A tryptophan on a helix was the landmark of this site on DNA (cytosine-5-)-methyltransferase from Alphaproteobacteria, a surface that mixed aromatic rings with arginines and lysines. The binder was an antibody Fv. Every structure and outcome below was computed, and none was measured.

Target sequence: MSTDLARKLRRDATDAEMAMWRMLRASQLAGAKFRRQRPLGPYIVDFISFSHRLVIECDGGQHAGSSDDAKRDAWLACQGFRILRFWNHDILTNPEGILTTILAALGSP

Starting Fv: VH: QVQLQESGPGLVKPSETLSLTCTVSGFSDSDFFIHWVRQAPGKGLEWLGVISYDGFKEYNTPFTSRLTISVDTSKNQFSLKLSSVTAADTAVYYCARSDLEGMDHWGQGTLVTVSS VL: EIVLTQSPDFQSVTPKEKVTITCRASQSVSKRLHWYQQKPDQSPKLLIKHASTLLSGIPSRFSGSGSGTDFTLTINSLEAEDAATYYCQQSFPFPYTFGQGTKLEIK

Binder residues carry H: for the heavy chain or L: for the light chain, and target residues have no prefix. Numbering is sequential along each chain and follows no antibody scheme.

In the starting model, H:Asp31 and H:Asp54 formed salt bridges with Arg35, and H:Glu58 paired with Arg53. H:Phe33 and H:Phe56 lay against Phe50, while L:Phe92 met the tryptophan, Trp75. Each mutant was built on the best design so far, the incumbent, and compared with it.

## Mutant 1: H:Glu101

Under H:p.Glu101Tyr, the interface was predicted to become weaker. The glutamate, in CDR-H3, had only grazed Pro39, and the tyrosine mutant could not be placed reliably on the target. The larger ring or the lost charge may have mattered, but so faint a contact did not explain the result. The starting design remained the incumbent.

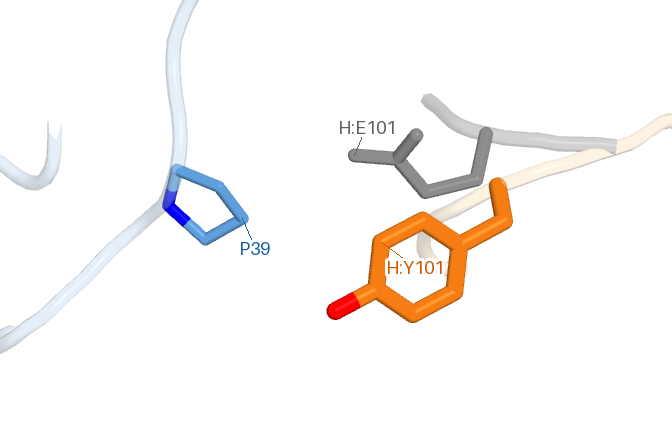
H:p.Glu101Tyr laid onto the earlier pose near Pro39, with the old side chain gray, the new one orange and target residues blue. In every panel, a dashed line is a polar contact in that particular model; only those that persist from model to model count as bonds in the text.

## Mutant 2: L:Arg32

In predicted binding, L:p.Arg32Phe made the Fv far superior to the incumbent. The CDR-L1 arginine had rested on Pro39 and hydrogen-bonded to the backbone of Gly41. Phenylalanine instead settled against Pro42, Tyr43 and Trp75, a cluster of rings that probably suited an aromatic side chain better than a charged one.

The whole Fv shifted as well. H:Asp31 now met Arg38, H:Phe33 reached Leu40, and H:Phe56 reached Phe81. In exchange, H:Asp54 left Ser51, H:Leu100 left Phe50, and H:Asp99 lost its backbone hydrogen bond to Arg38. A light-chain mutation had thus rearranged heavy-chain contacts, and it was carried forward.

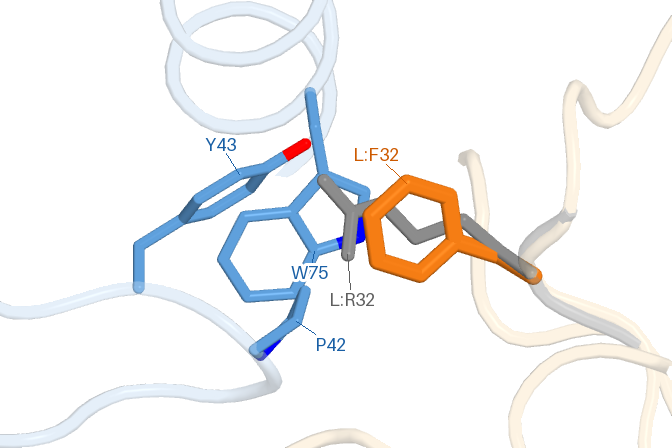
L:p.Arg32Phe with Pro42, Tyr43 and Trp75, the old binder laid onto the new pose.

## Mutant 3: L:Lys31

With L:p.Lys31Ser in place, the incumbent was predicted to be outperformed. The CDR-L1 lysine had no stable partner on the target, whereas serine hydrogen-bonded to Lys71. H:Asp54 also gained a hydrogen bond between its backbone and that of Ser51. Removing a positive charge near a target lysine plausibly helped, in addition to the new bonds. The serine was kept.

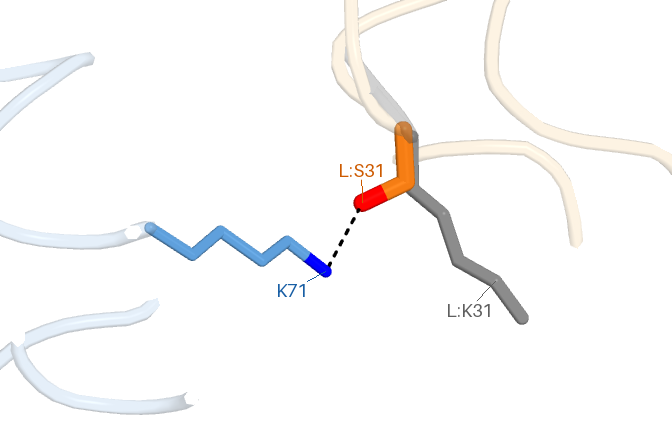
L:p.Lys31Ser beside Lys71.

## Mutant 4: L:Ser91

Under L:p.Ser91Phe, the modelled interface became much weaker. The CDR-L3 serine had used its backbone to hydrogen-bond to Trp75 and Gln79. Phenylalanine kept the bond to Trp75 and added packing there, but lost the bond to Gln79. Farther away, H:Phe56 parted from Phe50 and H:Asp54 lost its backbone bond with Ser51. The ring may have been too bulky to fit without disturbing the rest of the interface, and it was not retained.

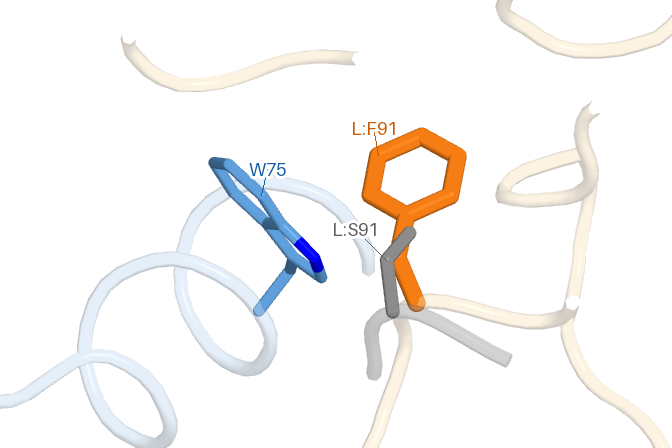
L:p.Ser91Phe beside Trp75.

## Mutant 5: H:Ser30 and H:Phe56

Together, H:p.Ser30Gly and H:p.Phe56Leu left the Fv far inferior to the incumbent in predicted binding. The CDR-H1 serine had merely brushed Arg35, while the CDR-H2 phenylalanine had lain against Phe50, Arg53 and Phe81. No trustworthy placement emerged for the mutant. Losing that well-surrounded ring seemed the likelier cause, although glycine can also loosen a loop, and neither mutation was tried alone. Both were dropped.

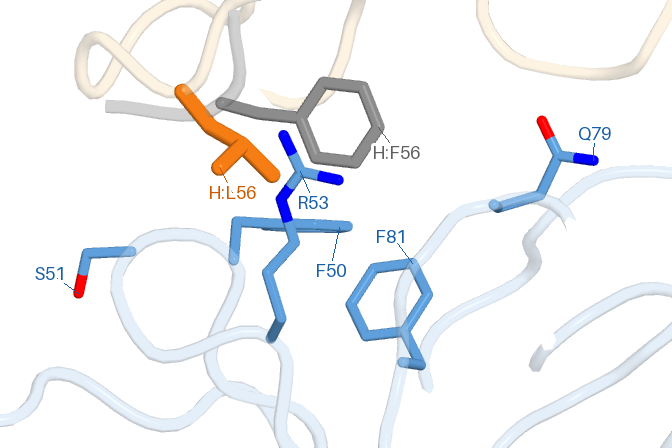
H:p.Phe56Leu laid onto the earlier pose, with Phe50, Ser51, Arg53, Gln79 and Phe81.

## Mutant 6: H:Glu101 and L:Ser31

With H:p.Glu101Ser and L:p.Ser31Glu, the incumbent was roughly matched in computed binding. In CDR-H3, packing against Gly41 dwindled to a faint touch. In CDR-L1, the hydrogen bond to Lys71 gave way to packing and a salt bridge. Elsewhere, H:Asp99 lost a salt bridge with Arg38, and H:Asp54 its backbone bond with Ser51. Gains and losses may have cancelled, but the mutations' separate effects were unknown. Neither was kept.

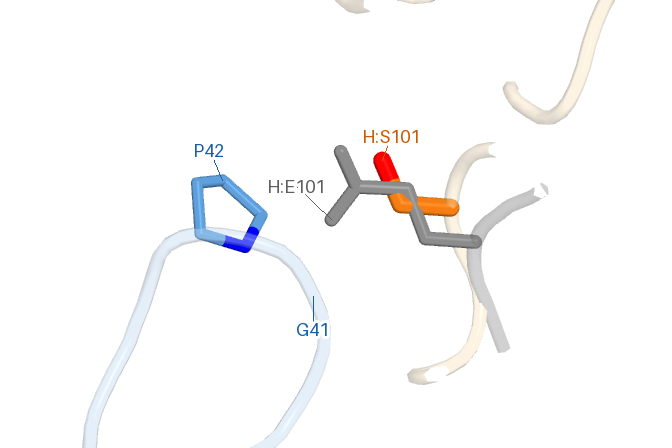
H:p.Glu101Ser beside Gly41 and Pro42.

## Mutant 7: H:Ser30

Under H:p.Ser30Asp, the predicted interface became neither clearly stronger nor weaker. Aspartate turned the serine's marginal contact with Arg35 into a salt bridge. That arginine already had a partner in H:Asp54, and charged groups must shed water to pair, so another bridge perhaps offered little net benefit. The incumbent stood.

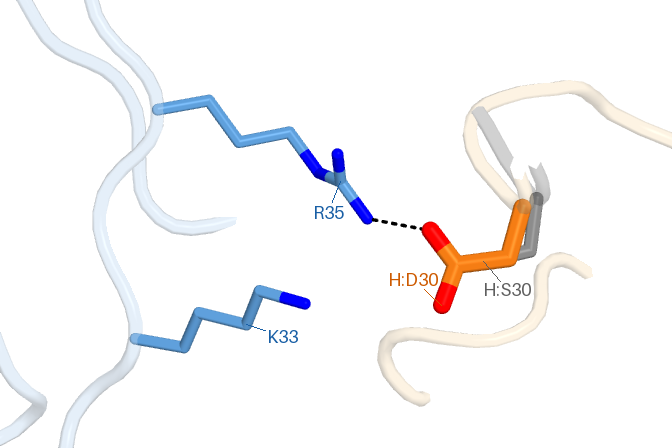
H:p.Ser30Asp with Lys33 and Arg35.

## Mutant 8: H:Asp54

H:p.Asp54Ala was predicted to make the Fv a far poorer binder than the incumbent. The CDR-H2 aspartate had paired with Arg35, leaned on Phe50 and shared a backbone hydrogen bond with Ser51. With alanine, the position of the Fv became uncertain. Alanine retains the backbone groups but lacks the carboxylate, which pointed to the acidic side chain as the important loss. Aspartate stayed.

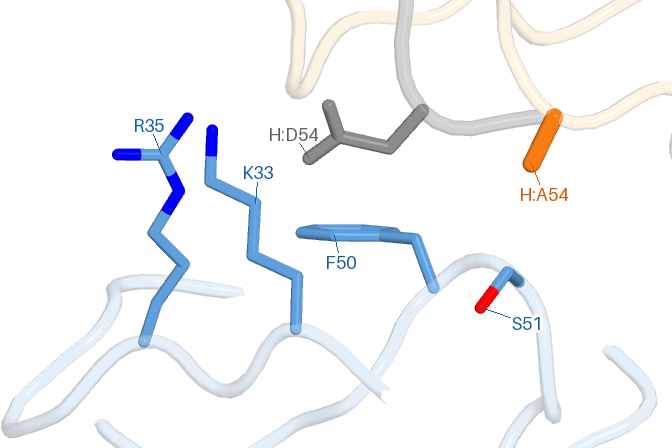
H:p.Asp54Ala laid onto the earlier pose, with Lys33, Arg35, Phe50 and Ser51.

## Mutant 9: L:Pro93

With L:p.Pro93Gln, the mutant was expected to bind about as well as the incumbent. The CDR-L3 proline had scarcely reached Cys78, and glutamine packed against it. However, L:Ser91 lost its backbone bond to Gln79, and L:Phe92 lost contact with Ala74. Because proline restrains the backbone, replacing it may have let the loop trade contacts without gaining overall. The mutation was set aside.

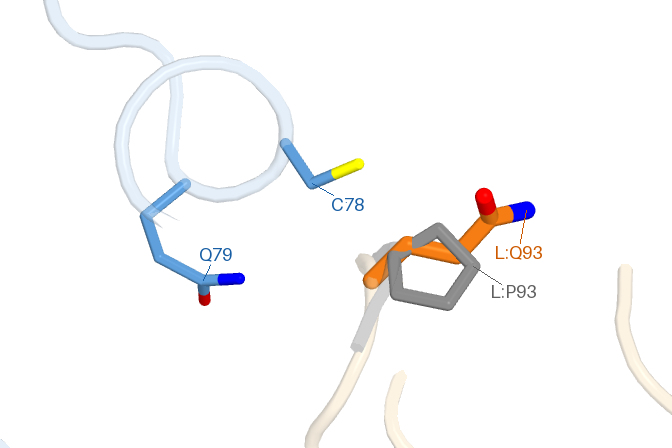
L:p.Pro93Gln with Cys78 and Gln79.

## Mutant 10: H:Ser52 and L:Phe92

Under H:p.Ser52Asn and L:p.Phe92Lys, the interface was predicted to become stronger. In CDR-H2, asparagine rested on Phe50, which serine had only skimmed. In CDR-L3, lysine preserved the phenylalanine's contact with Cys78 and backbone bond to Gln79, but gave up Ala74 and Trp75.

L:Phe32 also gained packing against Lys71, while the backbone bonds from H:Asp54 to Ser51 and from L:Ser91 to Gln79 disappeared. Fuller packing at Phe50 could have contributed, but this mixed exchange offered no clear explanation, and neither mutation could be credited alone. Both entered the incumbent.

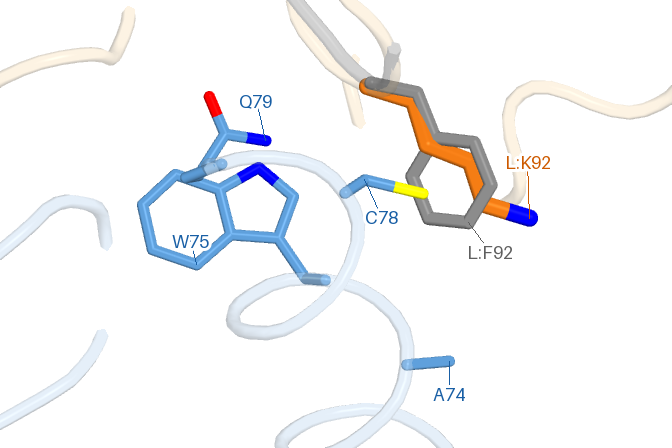
L:p.Phe92Lys with Ala74, Trp75, Cys78 and Gln79.

## Mutant 11: H:Asp54

In modelled binding, H:p.Asp54Glu left the Fv on par with the incumbent. By now, the aspartate formed salt bridges with Lys33 and Arg35 and lay against Lys33 and Phe50. Glutamate preserved all of this and restored the backbone bond with Ser51, though H:Asp31 lost its salt bridge with Arg38. The position apparently tolerated extra length when the charge remained. The incumbent was unchanged.

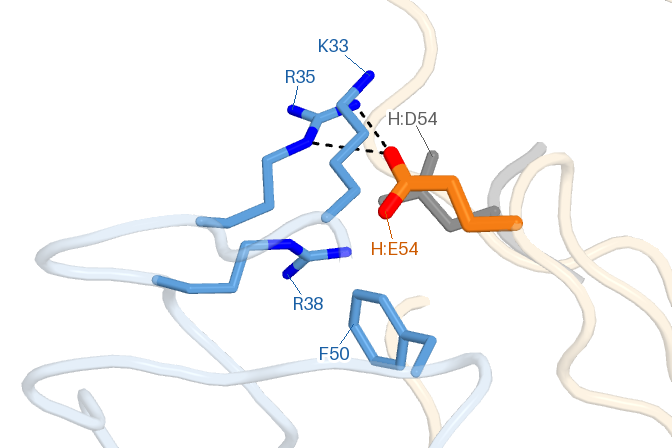
H:p.Asp54Glu with Lys33, Arg35, Arg38 and Phe50.

## Mutant 12: H:Lys57

After H:p.Lys57Leu, the incumbent was approximately equalled in predicted binding. This CDR-H2 residue hydrogen-bonded to Arg53 through its backbone, and leucine did the same. A contact made by the main chain can survive a very different side chain, which probably explained the indifference. Lysine was retained.

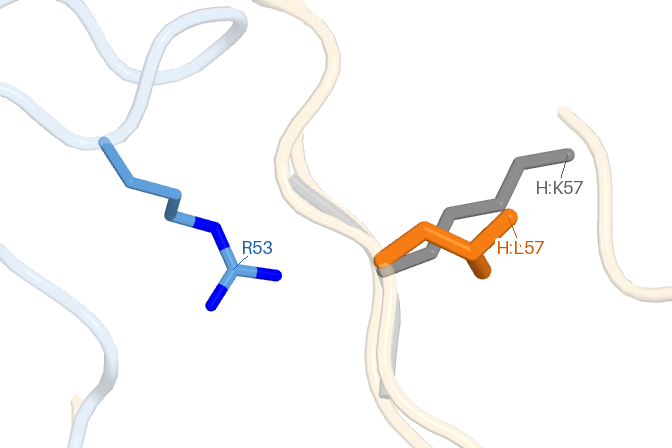
H:p.Lys57Leu beside Arg53.

## Mutant 13: H:Asp54

Under H:p.Asp54Gly, the computed interface became far weaker. The contacts with Lys33, Arg35 and Phe50 vanished, leaving glycine just within reach of Ser51. The Fv shifted, bringing H:Asp31 onto Phe50, and H:Phe56 and H:Leu100 onto Gln79. Meanwhile H:Phe56 lost Phe50 and Phe81, and H:Lys57 lost its bond to Arg53. Taken with the alanine and glutamate mutants, this suggested that a negative charge here held CDR-H2 in place. Glycine was rejected.

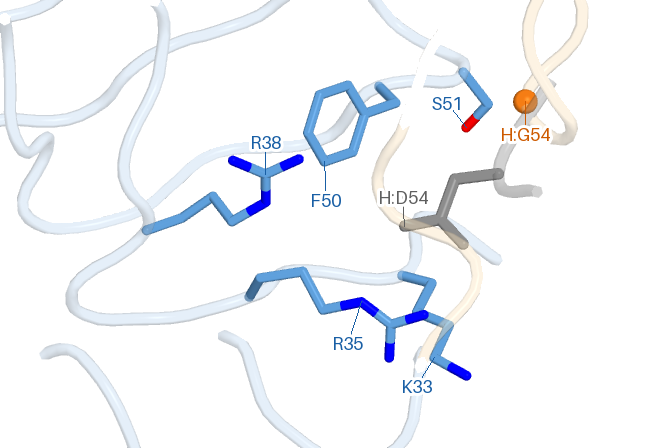
H:p.Asp54Gly with Lys33, Arg35, Arg38, Phe50 and Ser51.

## Mutant 14: L:Ser30

L:p.Ser30Phe was predicted to give a binder level with the incumbent. The CDR-L1 serine had hardly met Lys71, whereas phenylalanine lay against both Lys71 and Ala74. At the same time, L:Phe32 lost its own contact with Lys71, so one ring may largely have taken over from another. The mutation was not carried forward.

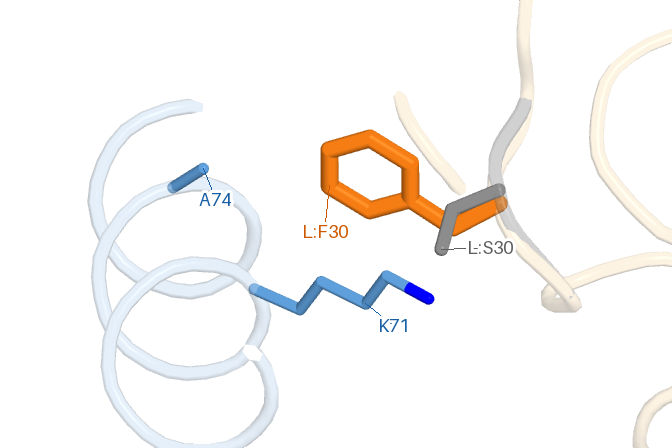
L:p.Ser30Phe with Lys71 and Ala74.

## Mutant 15: H:Asp99

Against H:p.Asp99Lys, the incumbent was predicted to be much the better binder. The CDR-H3 aspartate had shared a backbone hydrogen bond with Gly41, and the mutant yielded no dependable model of the complex. That bond alone did not explain the result, since lysine has the same backbone. Reversing the charge may have been unfavorable near Arg38, with which this aspartate had paired in an earlier incumbent. Aspartate remained.

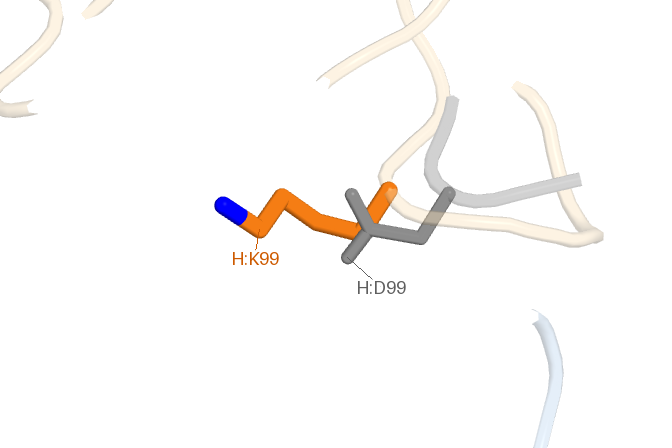
H:p.Asp99Lys laid onto the earlier pose, with no target residue close enough to be drawn.

## Mutant 16: H:Asp31

Under H:p.Asp31Glu, the predicted strength of the interface stayed about the same. The CDR-H1 aspartate had packed and formed a salt bridge with Arg38. The longer glutamate did so with both Arg35 and Arg38, and added a backbone bond to Arg38. As with H:p.Ser30Asp, offering Arg35 another acid seemed to add little, and the mutation was not adopted.

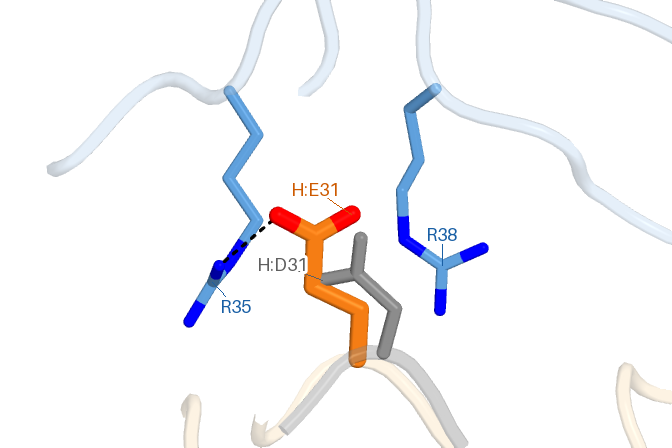
H:p.Asp31Glu with Arg35 and Arg38.

## What the predictions favored

The best design overall was mutant 10, which carried L:p.Arg32Phe, L:p.Lys31Ser, H:p.Ser52Asn and L:p.Phe92Lys. It was predicted to bind far better than the starting Fv, and its interface was modelled with confidence.

Final Fv: VH: QVQLQESGPGLVKPSETLSLTCTVSGFSDSDFFIHWVRQAPGKGLEWLGVINYDGFKEYNTPFTSRLTISVDTSKNQFSLKLSSVTAADTAVYYCARSDLEGMDHWGQGTLVTVSS VL: EIVLTQSPDFQSVTPKEKVTITCRASQSVSSFLHWYQQKPDQSPKLLIKHASTLLSGIPSRFSGSGSGTDFTLTINSLEAEDAATYYCQQSKPFPYTFGQGTKLEIK

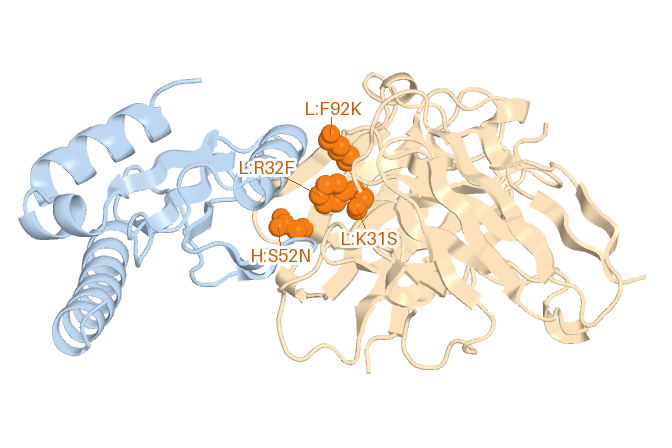
The whole final complex, with the target pale blue, the binder pale orange and the side chains that differ from the start as orange spheres.

The predictions favored aromatic side chains facing the target's aromatic patches. The clearest case was L:Phe32, against Pro42, Tyr43 and Trp75. Around Phe50, the interface rested on H:Phe33, H:Asn52 and H:Phe56, although their individual contributions were not isolated. H:Leu100 supplied hydrophobic packing against Leu40 and Trp75.

They also favored charges that complemented this basic site: aspartate or glutamate at H:54, aspartate over lysine at H:99, and serine over lysine at L:31. H:Asp31 and H:Glu58 provided acidic partners for Arg38 and Arg53, while extra salt bridges to Arg35 brought no clear predicted gain.

The changes to avoid, according to the models, were removing the acid at H:54, reversing the charge at H:99, placing a large ring at L:91 or H:101, and combining leucine at H:56 with glycine at H:30.